The target is a carboxymuconolactone decarboxylase family protein from Xanthobacter.

Target sequence: MGKAVSRSDPFNAPIQKMLAEHIWEDVWSRSELSPKLRSIVVIAFLIALDKPEELALHLRAALGNGCSVEELREVMIQAIAYCGAPTALAAIRVSNSVLRSEIVAMREQG

Starting antibody Fv, numbered sequentially along each chain: VH: QVQLVQSGAEVKKPGSSVKVSCKASGGSIKSANLVFSWVRQAPGQGLEWMGGINANDGKTNYAQKFQGRVTITADESTSTAYMELSSLRSEDTAVYYCARLRPPFYIAVWGQGTTVTVSS VL: DIQMTQSPSSVSTSVGDRVTITCRASQDIHMFLAWYQQKPGKAPKLLIYDATKLQSGVPSRFSGSGSGTDFTLTISTLQPEDFATYYCQQNFTFIYTFGGGTKVDIK

All structures and outcomes here are computed predictions, not laboratory measurements.

The predicted affinity conferred by heavy K30M with light T93L trails that of the starting design, which remains the parent. Heavy Met30 loses the lysine's glancing contact with target Ser29, while light Leu93, like the threonine, only grazes target Arg60. The pose shifts, but such marginal contacts hardly explain the loss.

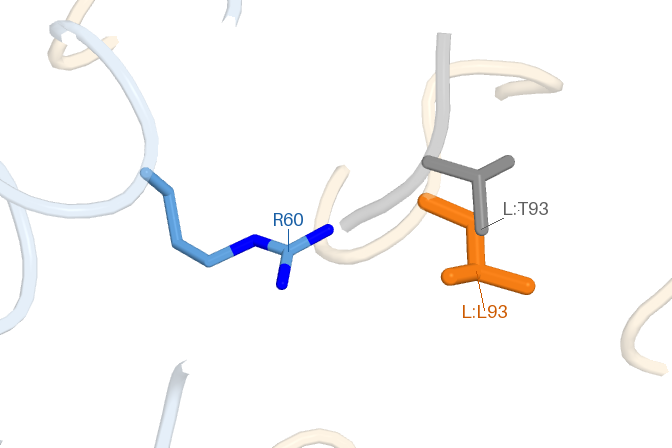
Light T93L beside target Arg60, with the old side chain in gray, the new in orange and the target in blue. These views use one predicted model apiece and draw its polar contacts as dashes; the text follows the consensus of the predictions, so the two can differ.

The outcome of light D50Y with light T52K is a predicted gain in binding. Light Asp50 rested against target Leu57, whereas the tyrosine packs against target Glu53 and Leu57 and hydrogen-bonds to the backbone of both. Light Lys52 turns an idle position into a salt bridge with target Glu53. Removing an acid and adding a base plausibly suits this acidic stretch of helix. Both substitutions are carried forward.

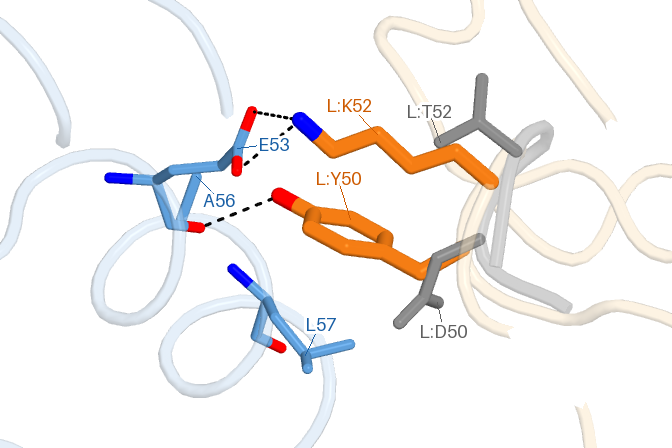
Light D50Y and T52K with target Glu53, Ala56 and Leu57.

Under heavy Y106F with light F32L, modelled affinity moves sharply downward. Heavy Tyr106 hydrogen-bonds to target Ala61 and Asn65, but phenylalanine, lacking the hydroxyl, holds no lasting contact. Light Phe32 spans target Leu57, Arg60 and Val98, of which leucine reaches only the arginine. Either loss could be responsible, and the parent is retained.

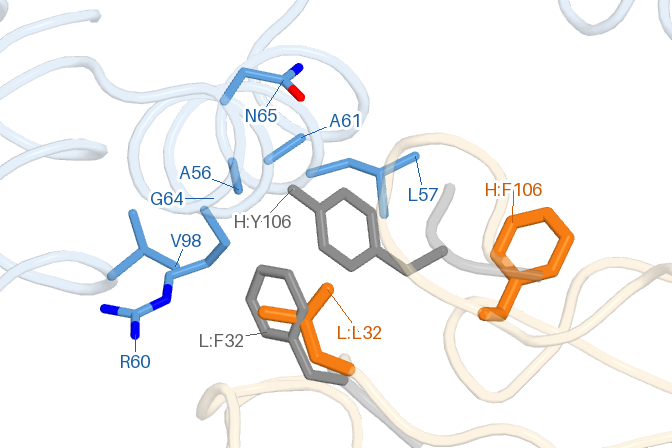
Light F32L and heavy Y106F with target Leu57, Arg60, Ala61, Asn65 and Val98.

For heavy F105I with light F32V, the prediction is that binding deteriorates greatly. Heavy Ile105 gives up the ring's contact with target Leu57, and light Val32 merely brushes target Arg60. These smaller, branched side chains probably cannot cover the surface that the rings reach.

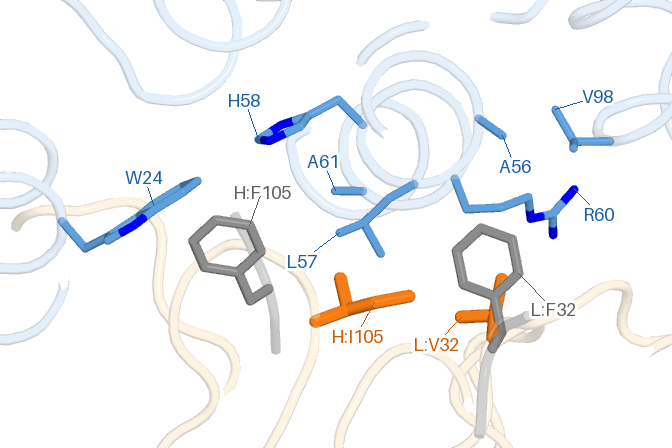
Light F32V and heavy F105I with target Trp24, Leu57, Arg60 and Val98.

In predicted binding, the variant combining light F32Y and light K53G is severely impaired. Light Tyr32 gains a hydrogen bond to the backbone of target Ala56 but leaves target Val98. Glycine removes the salt bridge from light Lys53 to target Glu54, and that from light Lys52 to target Glu53 also disappears. Lost charge pairing may therefore matter as much as the added hydroxyl.

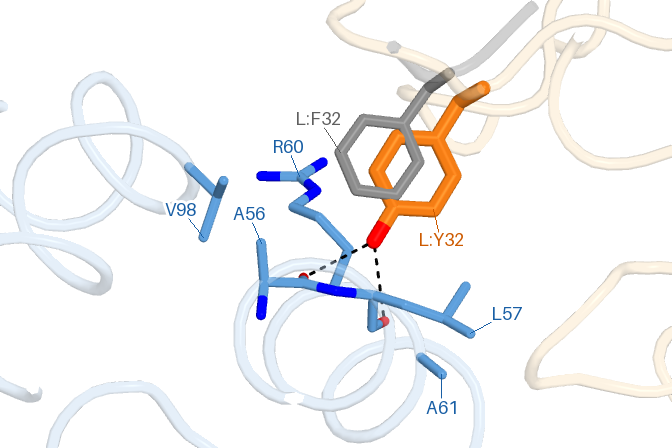
Light F32Y with target Ala56, Leu57, Arg60 and Val98.

The computed affinity conferred by heavy F105Y with light F32V falls far below the parent's. Heavy Tyr105 keeps target Leu57 and adds Trp24, but light Val32 disengages, and light Tyr50 loses its hydrogen bonds as the pose shifts. New heavy-chain contacts apparently cannot offset the damage on the light side.

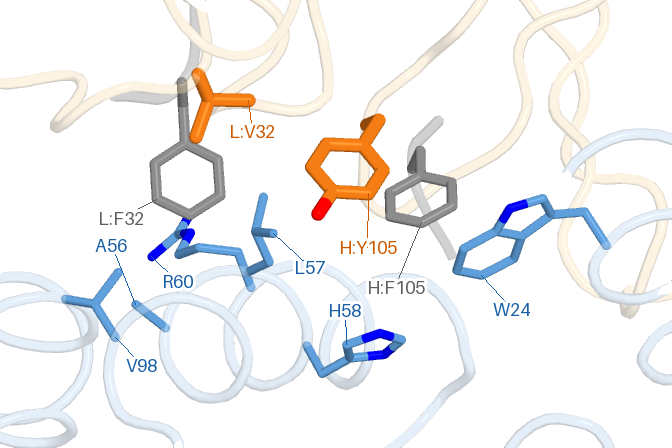
Heavy F105Y and light F32V with target Trp24, Leu57, Arg60 and Val98.

The outcome of heavy N33L with heavy P103F is a gain in modelled binding. Heavy Pro103 lay against target Trp28 alone, while phenylalanine also reaches target His58, Ala61 and Asn65, suggesting that a large ring fills this partly aromatic site better. Heavy Leu33 trades a faint contact with target Trp28 for packing against Pro35. This variant becomes the parent.

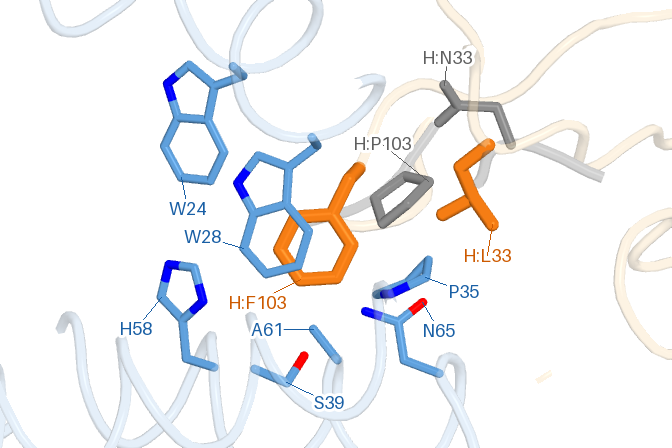
Heavy P103F and N33L with target Trp28, Pro35, His58, Ala61 and Asn65.

Under heavy L33N with heavy I107M, expected affinity moves upward, and both substitutions are kept. The restored heavy Asn33 gives up target Pro35, so the leucine's contact appears dispensable. Neither isoleucine nor methionine at heavy 107 engages the target steadily, although light Ser56 now lies against target Glu21. The contacts do not clearly explain the gain.

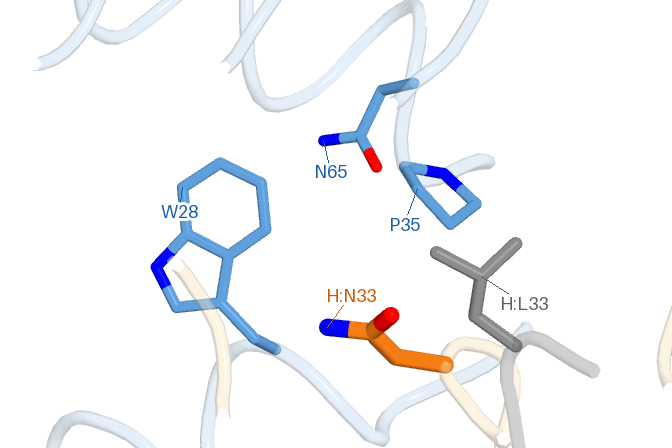
Heavy L33N with target Trp28, Pro35 and Asn65.

For heavy A32P with heavy F103M, predicted binding holds steady, and the parent stays. Proline, which has no amide hydrogen, loses heavy Ala32's backbone hydrogen bond with target Ser29 and its packing against Ser31 and Pro35. Heavy Met103 keeps target Trp24, Trp28 and Ala61 but not His58 or Asn65. Heavy Phe105 picks up target Asn65, which may partly compensate.

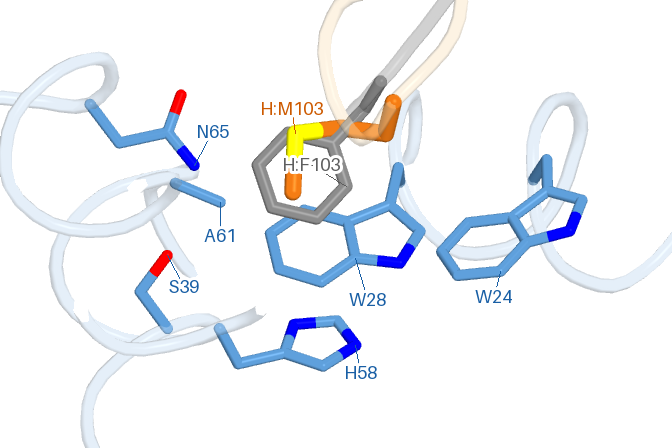
Heavy F103M with target Trp24, Trp28, His58, Ala61 and Asn65.

In modelled binding, the variant with heavy R100P and heavy F103V is impaired. The salt bridge from heavy Arg100 to target Glu25 is gone, and heavy Val103 only skims target Trp24 and His58. Heavy Ala32 also loses its backbone hydrogen bond. Both charge pairing and packing suffer, and their effects cannot be separated.

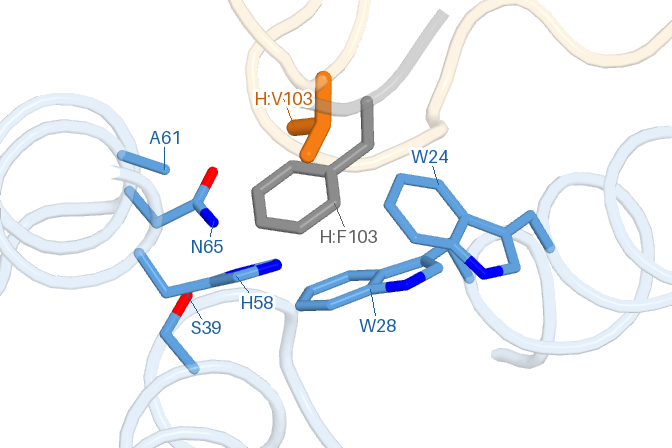
Heavy F103V with target Trp24, Trp28 and His58.

The predicted affinity conferred by heavy F103G with light F92V trails the parent's by a wide margin. Glycine leaves the phenylalanine's site nearly vacant, with just a trace of contact to target Trp24. Light Val92 preserves the backbone hydrogen bond to target Arg60, which needs no particular side chain, but loses the ring's packing against that arginine.

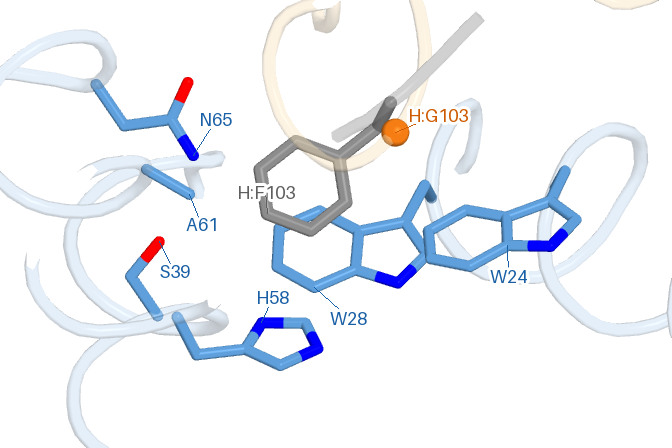
Heavy F103G with target Trp24, Trp28, His58, Ala61 and Asn65.

The outcome of light H30N with light Y50D is a large loss of computed binding. Light Asn30 stays against target Val98 but lacks the histidine's hydrogen bond to target Ser97. Light Asp50 scarcely reaches target Leu57, forfeits the tyrosine's hydrogen bonds and returns a negative charge near target Glu53, where it is probably unwelcome.

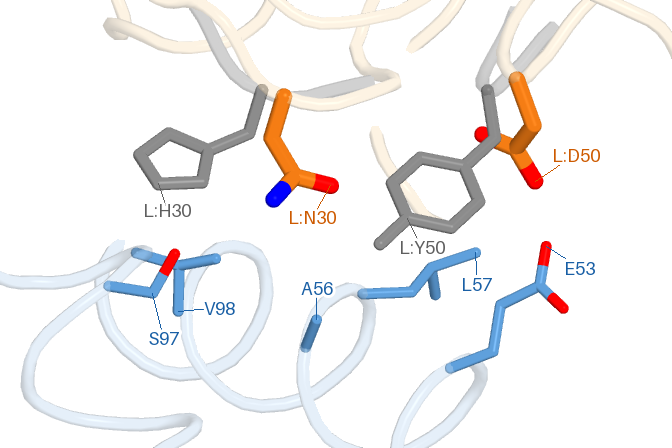
Light Y50D and H30N with target Glu53, Leu57, Ser97 and Val98.

Under heavy F103L with light H30Q, predicted affinity drops steeply. Heavy Leu103 retains target Trp24, Trp28 and His58 but misses Ala61 and Asn65. Light Gln30 bonds to the backbone of target Ser97 instead of its side chain. The pose shifts, suggesting that broadly similar chemistry does not preserve the fit.

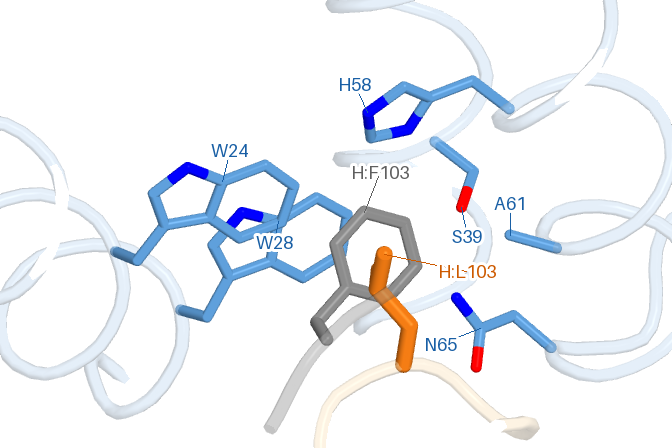
Heavy F103L with target Trp24, Trp28, His58, Ala61 and Asn65.

For light H30V with light Y50V, binding is expected to deteriorate greatly. Light Val30 still meets target Val98, and light Val50 meets target Leu57, but neither side chain can form a hydrogen bond. Hydrophobic contact alone seems insufficient for this pair of positions.

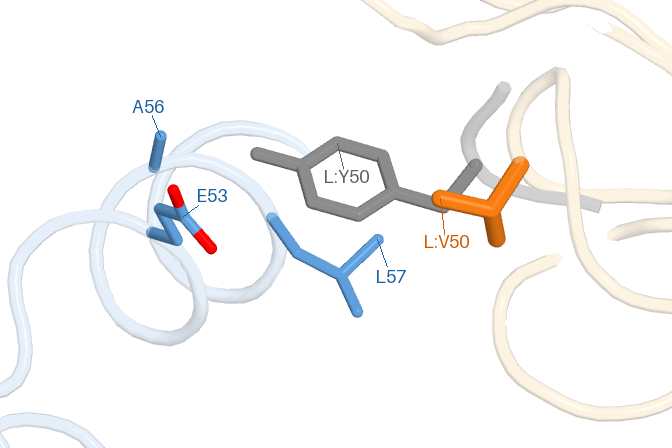
Light Y50V with target Glu53, Ala56 and Leu57.

In computed binding, the variant with heavy F103L and light F94W is impaired. Here heavy Leu103 holds only target Trp24, while light Trp94 covers target Leu63 and Gly64 just as phenylalanine did. The larger ring finds no new partner to make up for the lost packing.

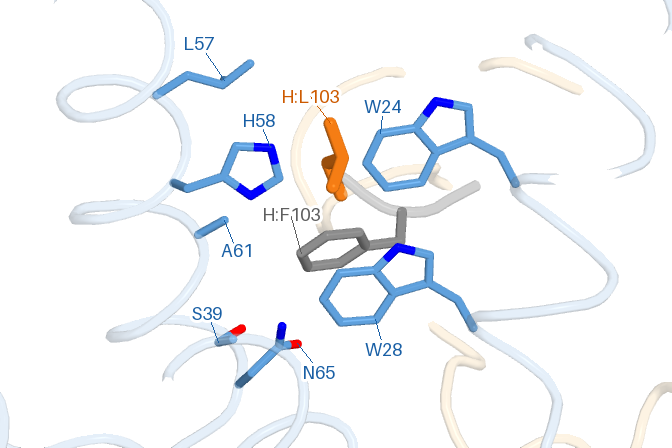
Heavy F103L with target Trp24, Trp28, Leu57 and His58.

The modelled affinity conferred by heavy F103L with light F92H trails that of the parent. Light His92 retains both the backbone hydrogen bond and the packing at target Arg60. Heavy Leu103 again misses target Ala61 and Asn65, and heavy Pro104 leaves target Trp24, as in every F103L variant. This recurrence implicates the leucine, although it is never tested alone.

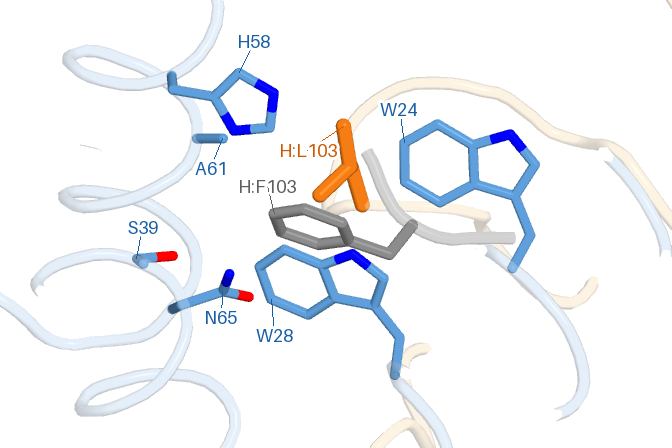
Heavy F103L with target Trp24, His58, Ala61 and Asn65.

The outcome of heavy S28P with light S56P is no real change in predicted binding, and neither is adopted. Heavy position 28 has no stable target contact in either form. Light Pro56 exchanges the serine's hydrogen bond to target Glu21 for broader packing across target Lys17, Ala20 and Glu21, possibly an even trade.

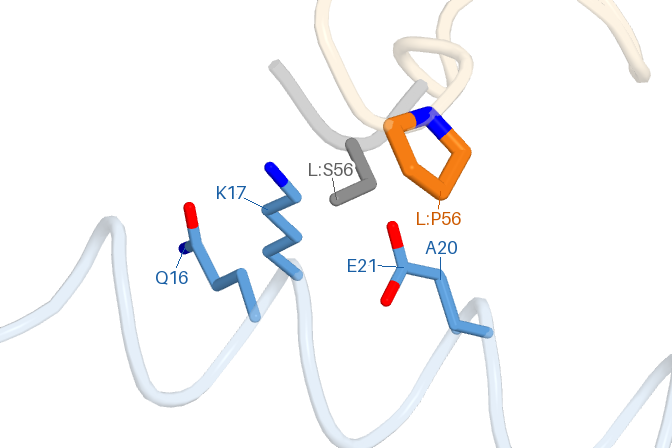
Light S56P with target Gln16, Lys17, Ala20 and Glu21.

The best design carries heavy P103F and I107M with light D50Y and T52K. Its interface is modelled with confidence, and it is predicted to bind far better than the starting design.

Final sequence: VH: QVQLVQSGAEVKKPGSSVKVSCKASGGSIKSANLVFSWVRQAPGQGLEWMGGINANDGKTNYAQKFQGRVTITADESTSTAYMELSSLRSEDTAVYYCARLRFPFYMAVWGQGTTVTVSS VL: DIQMTQSPSSVSTSVGDRVTITCRASQDIHMFLAWYQQKPGKAPKLLIYYAKKLQSGVPSRFSGSGSGTDFTLTISTLQPEDFATYYCQQNFTFIYTFGGGTKVDIK

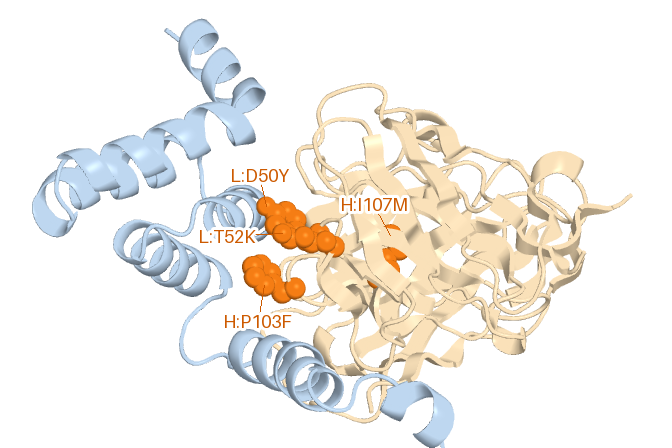
The final complex, with the target in pale blue, the binder in pale orange and side chains that differ from the start as orange spheres.

Against this target, the predictions favor aromatic packing flanked by complementary charge. Heavy 103 is best served by phenylalanine among target Trp24, Trp28, His58, Ala61 and Asn65, with methionine tolerated in one pairing. Light 32 favors phenylalanine across target Leu57, Arg60 and Val98, while heavy Phe105 and light Phe92 and Phe94 cover the target helix from Arg60 to Gly64. Rings that also form hydrogen bonds suit two positions: light Tyr50 against the backbone of target Glu53 and Leu57, and light His30 against target Ser97. The target's Glu25, Glu53 and Glu54 favor basic partners, supplied respectively by heavy Arg100, light Lys52 and light Lys53.

Because the substitutions come in pairs, these individual preferences are inferences. Taken together, the predictions argue against leucine, valine or glycine at heavy 103, smaller aliphatic residues at light 32, aspartate or valine at light 50, and substitutions that break the salt bridges.